Our target is an OB-fold domain-containing protein from Burkholderia pseudomallei.

Target sequence: MAAQSGGGVVYASTTIFPKHGAAYNVALVSLNEGFRMMSTIVTDSADALAPGTPVQVDFDETDGMPRVIFRPLS

Starting nanobody, numbered sequentially along the chain: QVQLQESGGGLVQAGGSLRLSCAASGRSIIILGMGWYRQAPGKERELVATILSDGLTDYADSVRGRFTIARDNAKNTVYLQMNSLNPEDTAVYYCNALLVPGGGRPPQFYWGQGTQVTVSS

Every structure and binding effect here is a model prediction, not an experimental finding.

We begin in the nanobody's CDR3 with Gln108→His. The glutamine only grazes the target's Thr62, Met65 and Arg67. Introducing this swap raises predicted affinity, so we keep it. Histidine hydrogen-bonds to the target's Asp63 and lies against Met65 and Arg67. A flat, polar ring can do both jobs at once, which probably suits this partly charged patch.

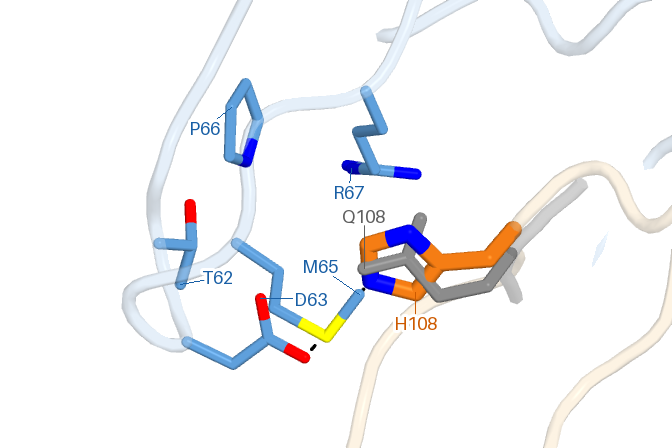
Gln108→His near the target's Asp63, Met65 and Arg67, with the old side chain gray, the new one orange and target residues blue. These views use one predicted model apiece and draw its polar contacts as dashes; the text goes by what most predictions agree on, which may be fewer bonds.

Next come Gly33→Arg in CDR1 and Pro106→Arg, His108→Met and Phe109→Leu in CDR3. On the target, the glycine brushes Met38, the proline meets Asp63 and Arg67, the histidine bonds to Asp63, and the phenylalanine covers Met38 and Ser39. Our model suggests that these swaps severely hinder recognition, and we drop them. No reliable bound structure emerges. Losing the histidine's hydrogen bond may contribute, but we cannot separate the four effects.

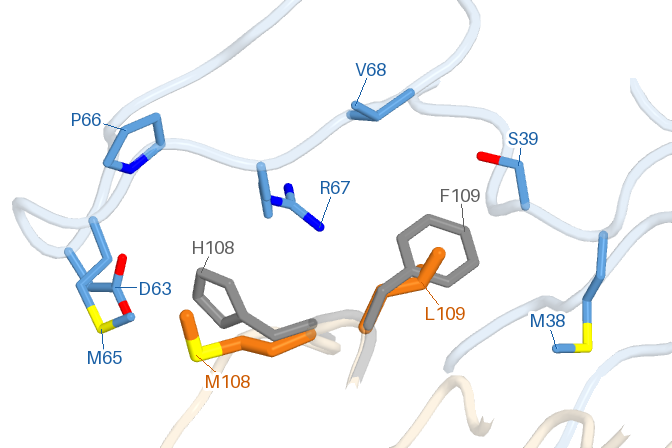
His108→Met and Phe109→Leu, laid onto the earlier pose near the target's Met38, Ser39, Asp63 and Arg67.

Now take Leu52→His in CDR2, with Leu98→Phe, Val100→Tyr and Phe109→Ser in CDR3. Between them, the old side chains cover the target's Tyr24, Val26, Leu28, Met38 and Ser39. Against the target, this combination makes for a much worse predicted binder and is discarded. The model cannot place it with confidence. Perhaps a polar histidine and two bulkier rings fit this largely hydrophobic surface poorly.

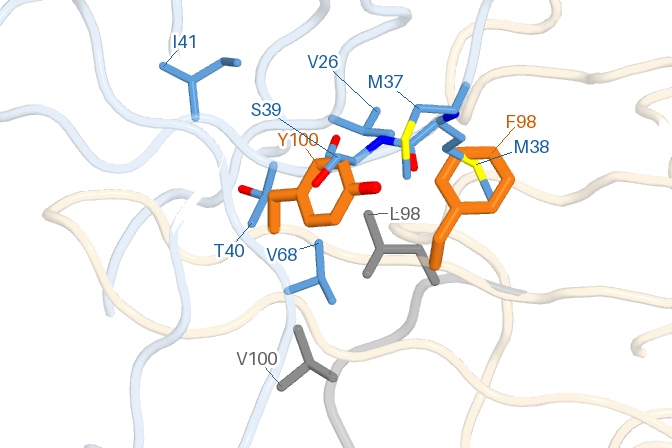
Val100→Tyr and Leu98→Phe, laid onto the earlier pose near the target's Val26, Met38 and Ser39.

This step combines Leu52→Phe and Asp58→Phe in CDR2 with Pro101→Arg and Pro106→Arg in CDR3. Leu52 rests on the target's Val26, Leu28 and Met38, while Asp58 touches its Leu28 and forms a salt bridge with its Arg36. Pro101 has no steady partner, and Pro106 meets the target's Asp63 and Arg67. The variant is predicted to associate more readily, and all four swaps carry forward.

Phe52 keeps the leucine's contacts and adds the target's Thr14 and Ala27. Phe58 gives up the salt bridge and covers the target's Tyr11, Ala12 and Leu28. Arg106 pairs with the target's Asp60, though it also sits near the like-charged Arg67, and Arg101 hardly engages. Broader packing across the strands is a plausible reason for the gain, but no single swap can claim it.

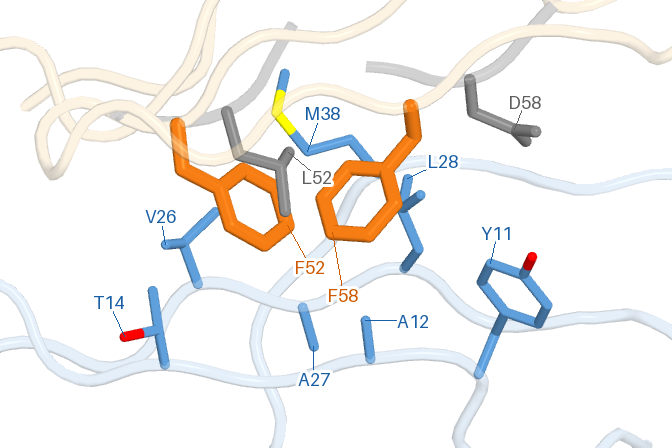
Leu52→Phe and Asp58→Phe beside the target's Tyr11, Ala12, Thr14, Val26, Leu28 and Met38.

We turn to Asp54→Tyr in CDR2, plus Asn96→Arg, Leu98→Tyr and Gly104→Tyr in CDR3. On the target, the aspartate hydrogen-bonds to Thr14 and touches Ile16, and the leucine sits on Val26, Met38 and Ser39. The asparagine and glycine skim Met38 and Tyr24, respectively. Introducing these swaps sharply lowers predicted affinity, so none stays. There is no dependable complex to inspect, but all four side chains grow, which could crowd the interface.

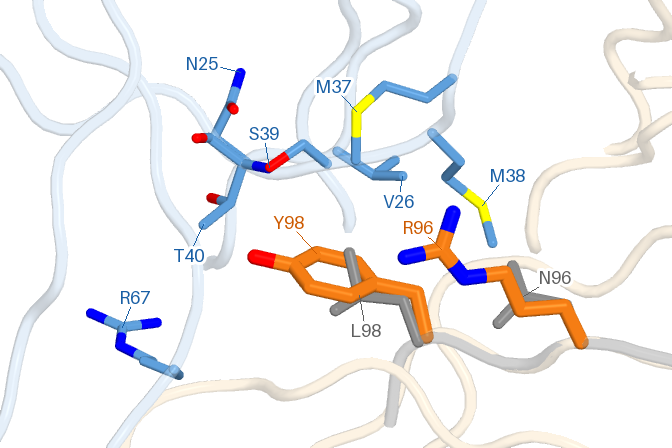
Leu98→Tyr and Asn96→Arg, laid onto the earlier pose near the target's Val26, Met38 and Ser39.

Consider Ser53→Leu in CDR2, with Arg101→Leu, Arg106→Tyr and Pro107→Ile in CDR3. The serine touches the target's Ile16, Arg101 grazes its Met65, and Arg106 pairs with its Asp60. The proline lies on the target's Tyr24 and makes a backbone hydrogen bond to Arg67. Our model suggests that recognition suffers badly, and we move on without them.

Leu53 and Ile107 preserve the old contacts, but the salt bridge goes, Leu101 finds no partner, and the nanobody's Leu98 loses the target's Val26. Removing two positive charges near an acidic loop, along with the proline's rigidity, might be the cost.

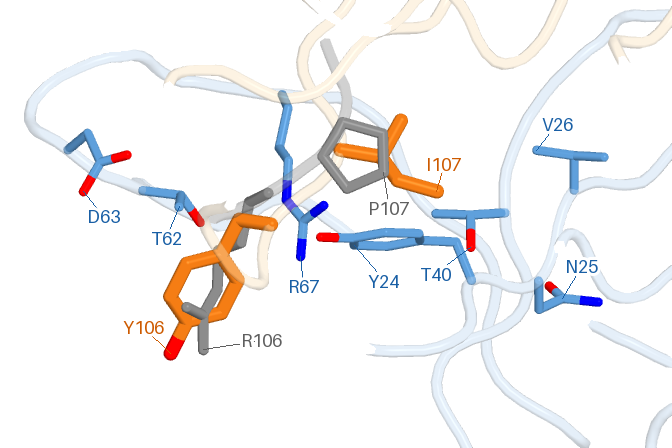
Arg106→Tyr and Pro107→Ile near the target's Tyr24, Thr40, Thr62 and Arg67.

Here we have Leu32→Phe and Gly33→Leu in CDR1, Thr50→Asn in CDR2, and Arg106→Tyr. On the target, the leucine nestles against Ile16, Tyr24 and Val26, the glycine brushes Met38, the threonine touches Leu28, and the arginine reaches Asp60. The set makes for a far worse binder in the prediction and is left behind. Its placement is uncertain, so extra bulk in CDR1 is only one possible cause.

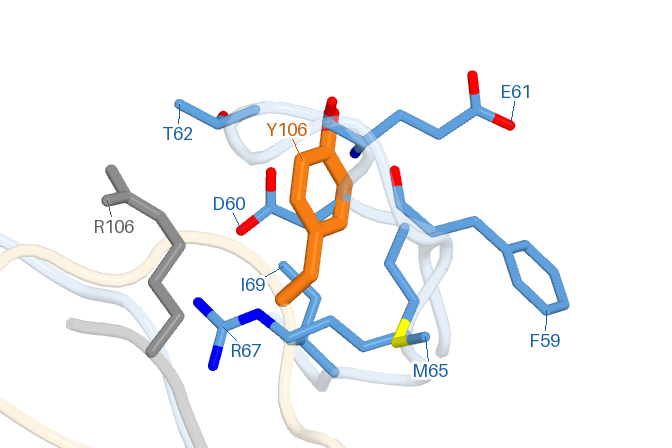
Arg106→Tyr, laid onto the earlier pose near the target's Asp60, Thr62 and Arg67.

Now a single swap in CDR2, Leu56→Gly, where the leucine only just reaches the target's Thr14. This variant is expected to associate about as readily as the best design so far, which we retain. Glycine makes no steady contact, and the nanobody's Phe52 trades the target's Met38 for Ala12. The leucine apparently contributes little.

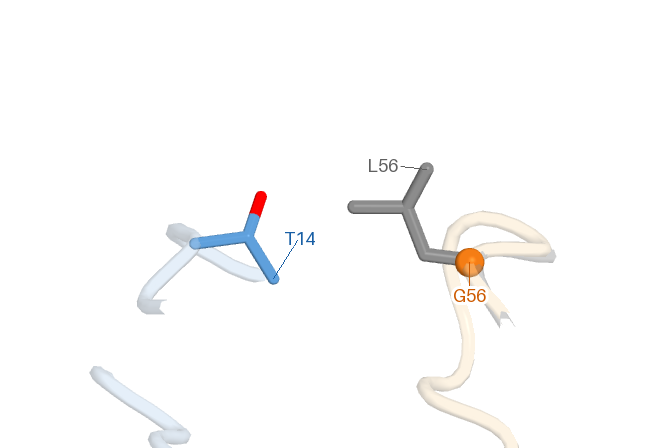
Leu56→Gly beside the target's Thr14.

The next step brings Leu32→Asn, Phe58→Leu, Arg106→Leu and, also in CDR3, Ala97→Ser. On the target, the leucine contacts Ile16, Tyr24 and Val26, and the phenylalanine spans Tyr11, Ala12 and Leu28. The arginine pairs with Asp60, while the alanine grazes Met38. Introducing them greatly lowers computed affinity, and we reject the set. No trustworthy pose results, possibly because two hydrophobic contacts and a salt bridge are disturbed together.

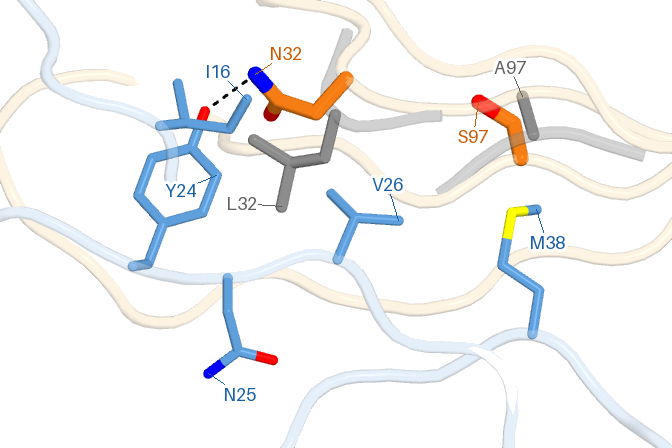
Leu32→Asn and Ala97→Ser near the target's Ile16, Tyr24, Val26 and Met38.

What about Asp54→Asn? The aspartate hydrogen-bonds to the target's Thr14 and leans on both Thr14 and Ile16. Our model suggests that the swap leaves recognition essentially unaffected, so aspartate stays. Asparagine keeps the hydrogen bond and the Ile16 contact. The negative charge seems dispensable when a similarly sized polar group takes over.

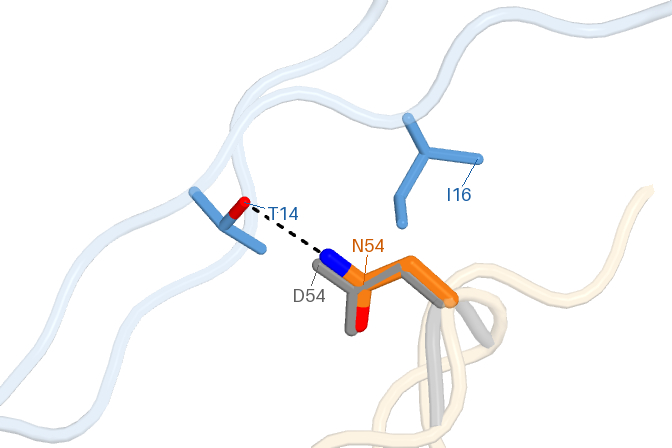
Asp54→Asn beside the target's Thr14 and Ile16.

Now we combine Leu32→Met, Ser53→Gly, Gly104→Tyr and Pro107→Asn. The leucine sits among the target's Ile16, Tyr24 and Val26, the serine touches Ile16, and the glycine skims Tyr24. The proline contacts that tyrosine too and bonds through its backbone to the target's Arg67. The prediction is a much worse binder, which we set aside. The model finds no convincing pose. Replacing a glycine and a proline could reshape CDR3, though that is conjecture.

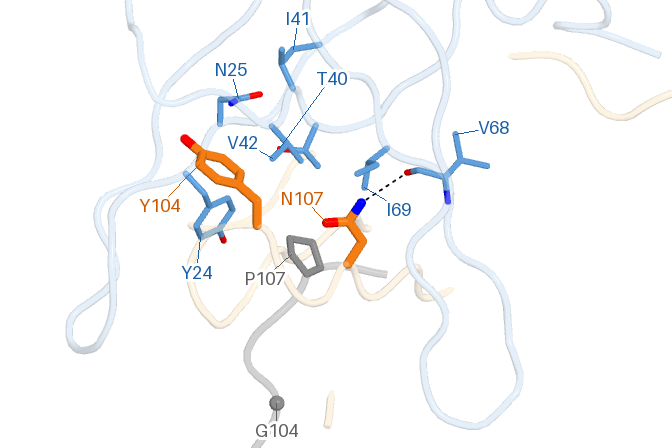
Pro107→Asn and Gly104→Tyr near the target's Tyr24, Asn25 and Thr40.

Take Phe52→Ile on its own. The ring spreads over the target's Thr14, Val26, Ala27, Leu28 and Met38. The variant is predicted to associate far less readily, so phenylalanine remains. Isoleucine reaches only the target's Ile16 and Val26, and the nanobody's Ser53 and Asp54 lose packing as well. Hydrophobicity alone seems insufficient. Leucine and phenylalanine both reach Leu28 and Met38, whereas isoleucine, branching close to the backbone, probably has the wrong shape.

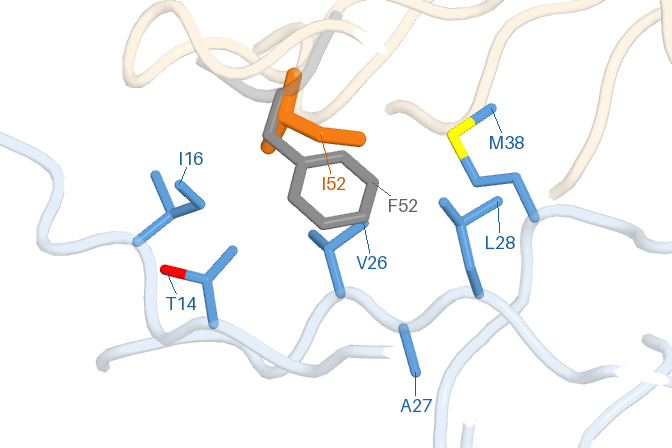
Phe52→Ile beside the target's Thr14, Ile16, Val26, Leu28 and Met38.

Next we try Gly33→Arg, Leu98→Phe, Arg101→Tyr and Arg106→Ser. On the target, the glycine brushes Met38, the leucine covers Val26, Met38 and Ser39, and the two arginines respectively graze Met65 and pair with Asp60. Introducing these swaps causes a large fall in predicted affinity, and none is kept. The bound arrangement is unresolved. Every variant enlarging nanobody position 33 or 98 has fared badly, hinting at limited room around the target's Met38, although other swaps always came along.

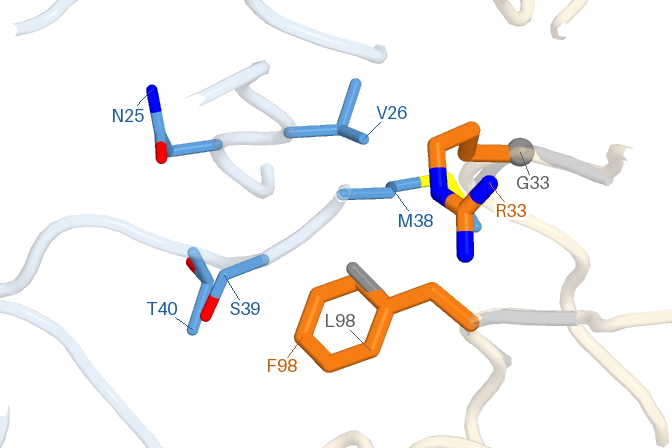
Leu98→Phe and Gly33→Arg, laid onto the earlier pose near the target's Val26, Met38 and Ser39.

Over in CDR2, we make Tyr59→Phe. The tyrosine has only glancing contact with the target's Arg36. Our model suggests that recognition hardly changes, and the best design so far stands. Phenylalanine is just as peripheral, so the hydroxyl probably does little at the interface.

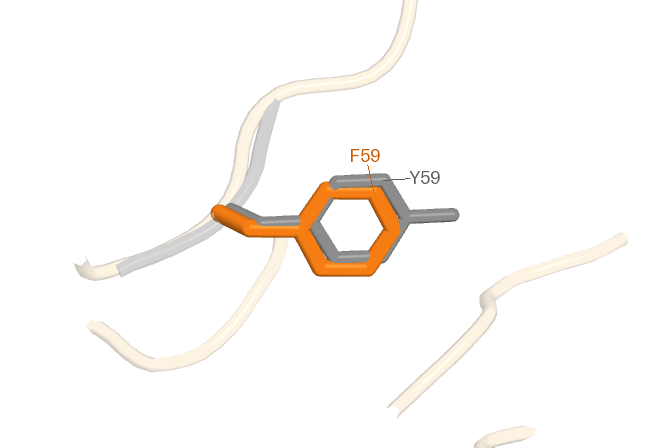
Tyr59→Phe, with no target residue close enough to be drawn.

This step pairs Ser53→Gly with Phe109→Ser. The serine touches the target's Ile16, and the phenylalanine rests on its Met38 and Ser39. Against the target, the pair makes for a better predicted binder, and we adopt both. Gly53 now only skims Ile16, and Ser109 has no steady partner, so the contacts do not explain the gain. Notice that each swap appeared earlier in a set that fared badly: a group's result is no verdict on each member.

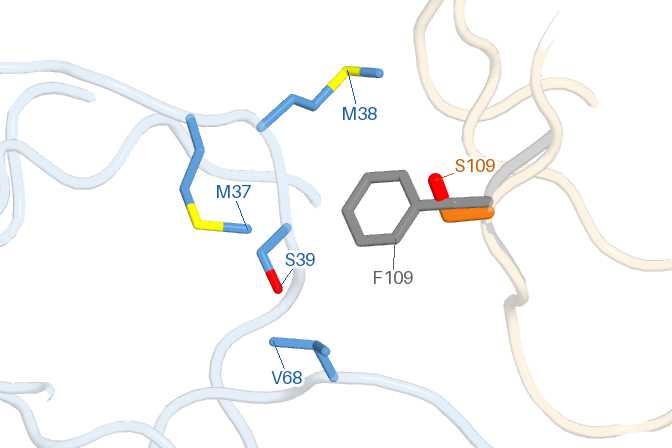
Phe109→Ser near the target's Met37, Met38 and Ser39.

Now consider Leu32→Tyr with Asn96→Tyr. The leucine fits against the target's Ile16, Tyr24 and Val26, while the asparagine grazes its Met38. The variant is predicted to associate much less readily, so we keep neither. Tyr96 does settle on Met38, but Tyr32 loses Val26 and barely reaches the other two. The nanobody's Ile30, Phe52 and Pro107 each lose a contact too. The larger rings may be unseating the surrounding loops.

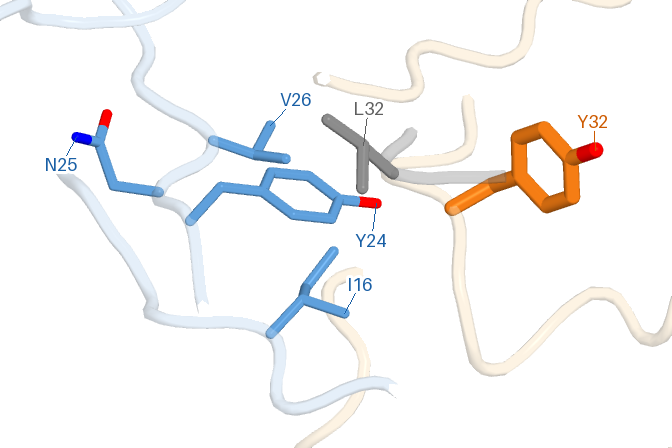
Leu32→Tyr near the target's Ile16, Tyr24 and Val26.

The best design overall therefore carries Leu52→Phe, Ser53→Gly, Asp58→Phe, Pro101→Arg, Pro106→Arg, Gln108→His and Phe109→Ser. It is predicted to bind far better than the starting nanobody, with a confidently modelled interface.

Final sequence: QVQLQESGGGLVQAGGSLRLSCAASGRSIIILGMGWYRQAPGKERELVATIFGDGLTFYADSVRGRFTIARDNAKNTVYLQMNSLNPEDTAVYYCNALLVRGGGRRPHSYWGQGTQVTVSS

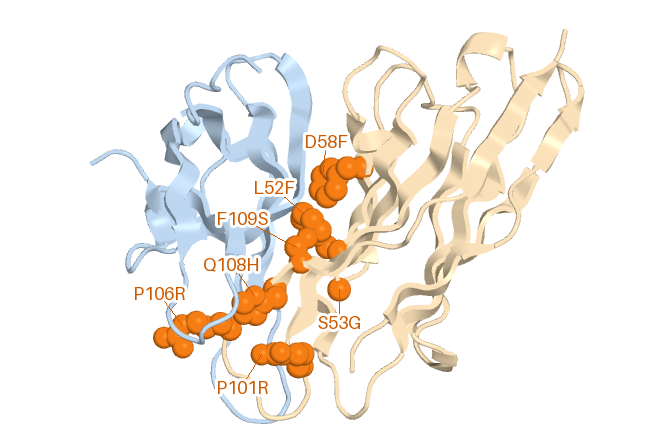
The final complex, with the target pale blue, the nanobody pale orange and side chains that differ from the start as orange spheres.

So what does this target want? The predictions favor well-fitted hydrophobic cover for its strands, especially Val26, Leu28 and Met38. On the nanobody, that means phenylalanine at 52, supported by phenylalanine at 58 and leucines at 32 and 98. Polar partners suit the edges: histidine at 108 for the target's Asp63, and aspartate or asparagine at 54 for its Thr14. The nanobody's Pro107 lies on the target's Tyr24 and bonds through its backbone to Arg67. Arginine at 106 is also favored, although its salt bridge is absent from the final model.

Nanobody positions 56 and 59 tolerate the swaps tried, and small residues at 53 and 109 work well together. The clearest thing to avoid is isoleucine at 52. The predictions also caution against replacing Leu32, Pro107 or Arg106, or adding bulk at 33, 96, 98 or 104, though those warnings rest on swaps made in groups.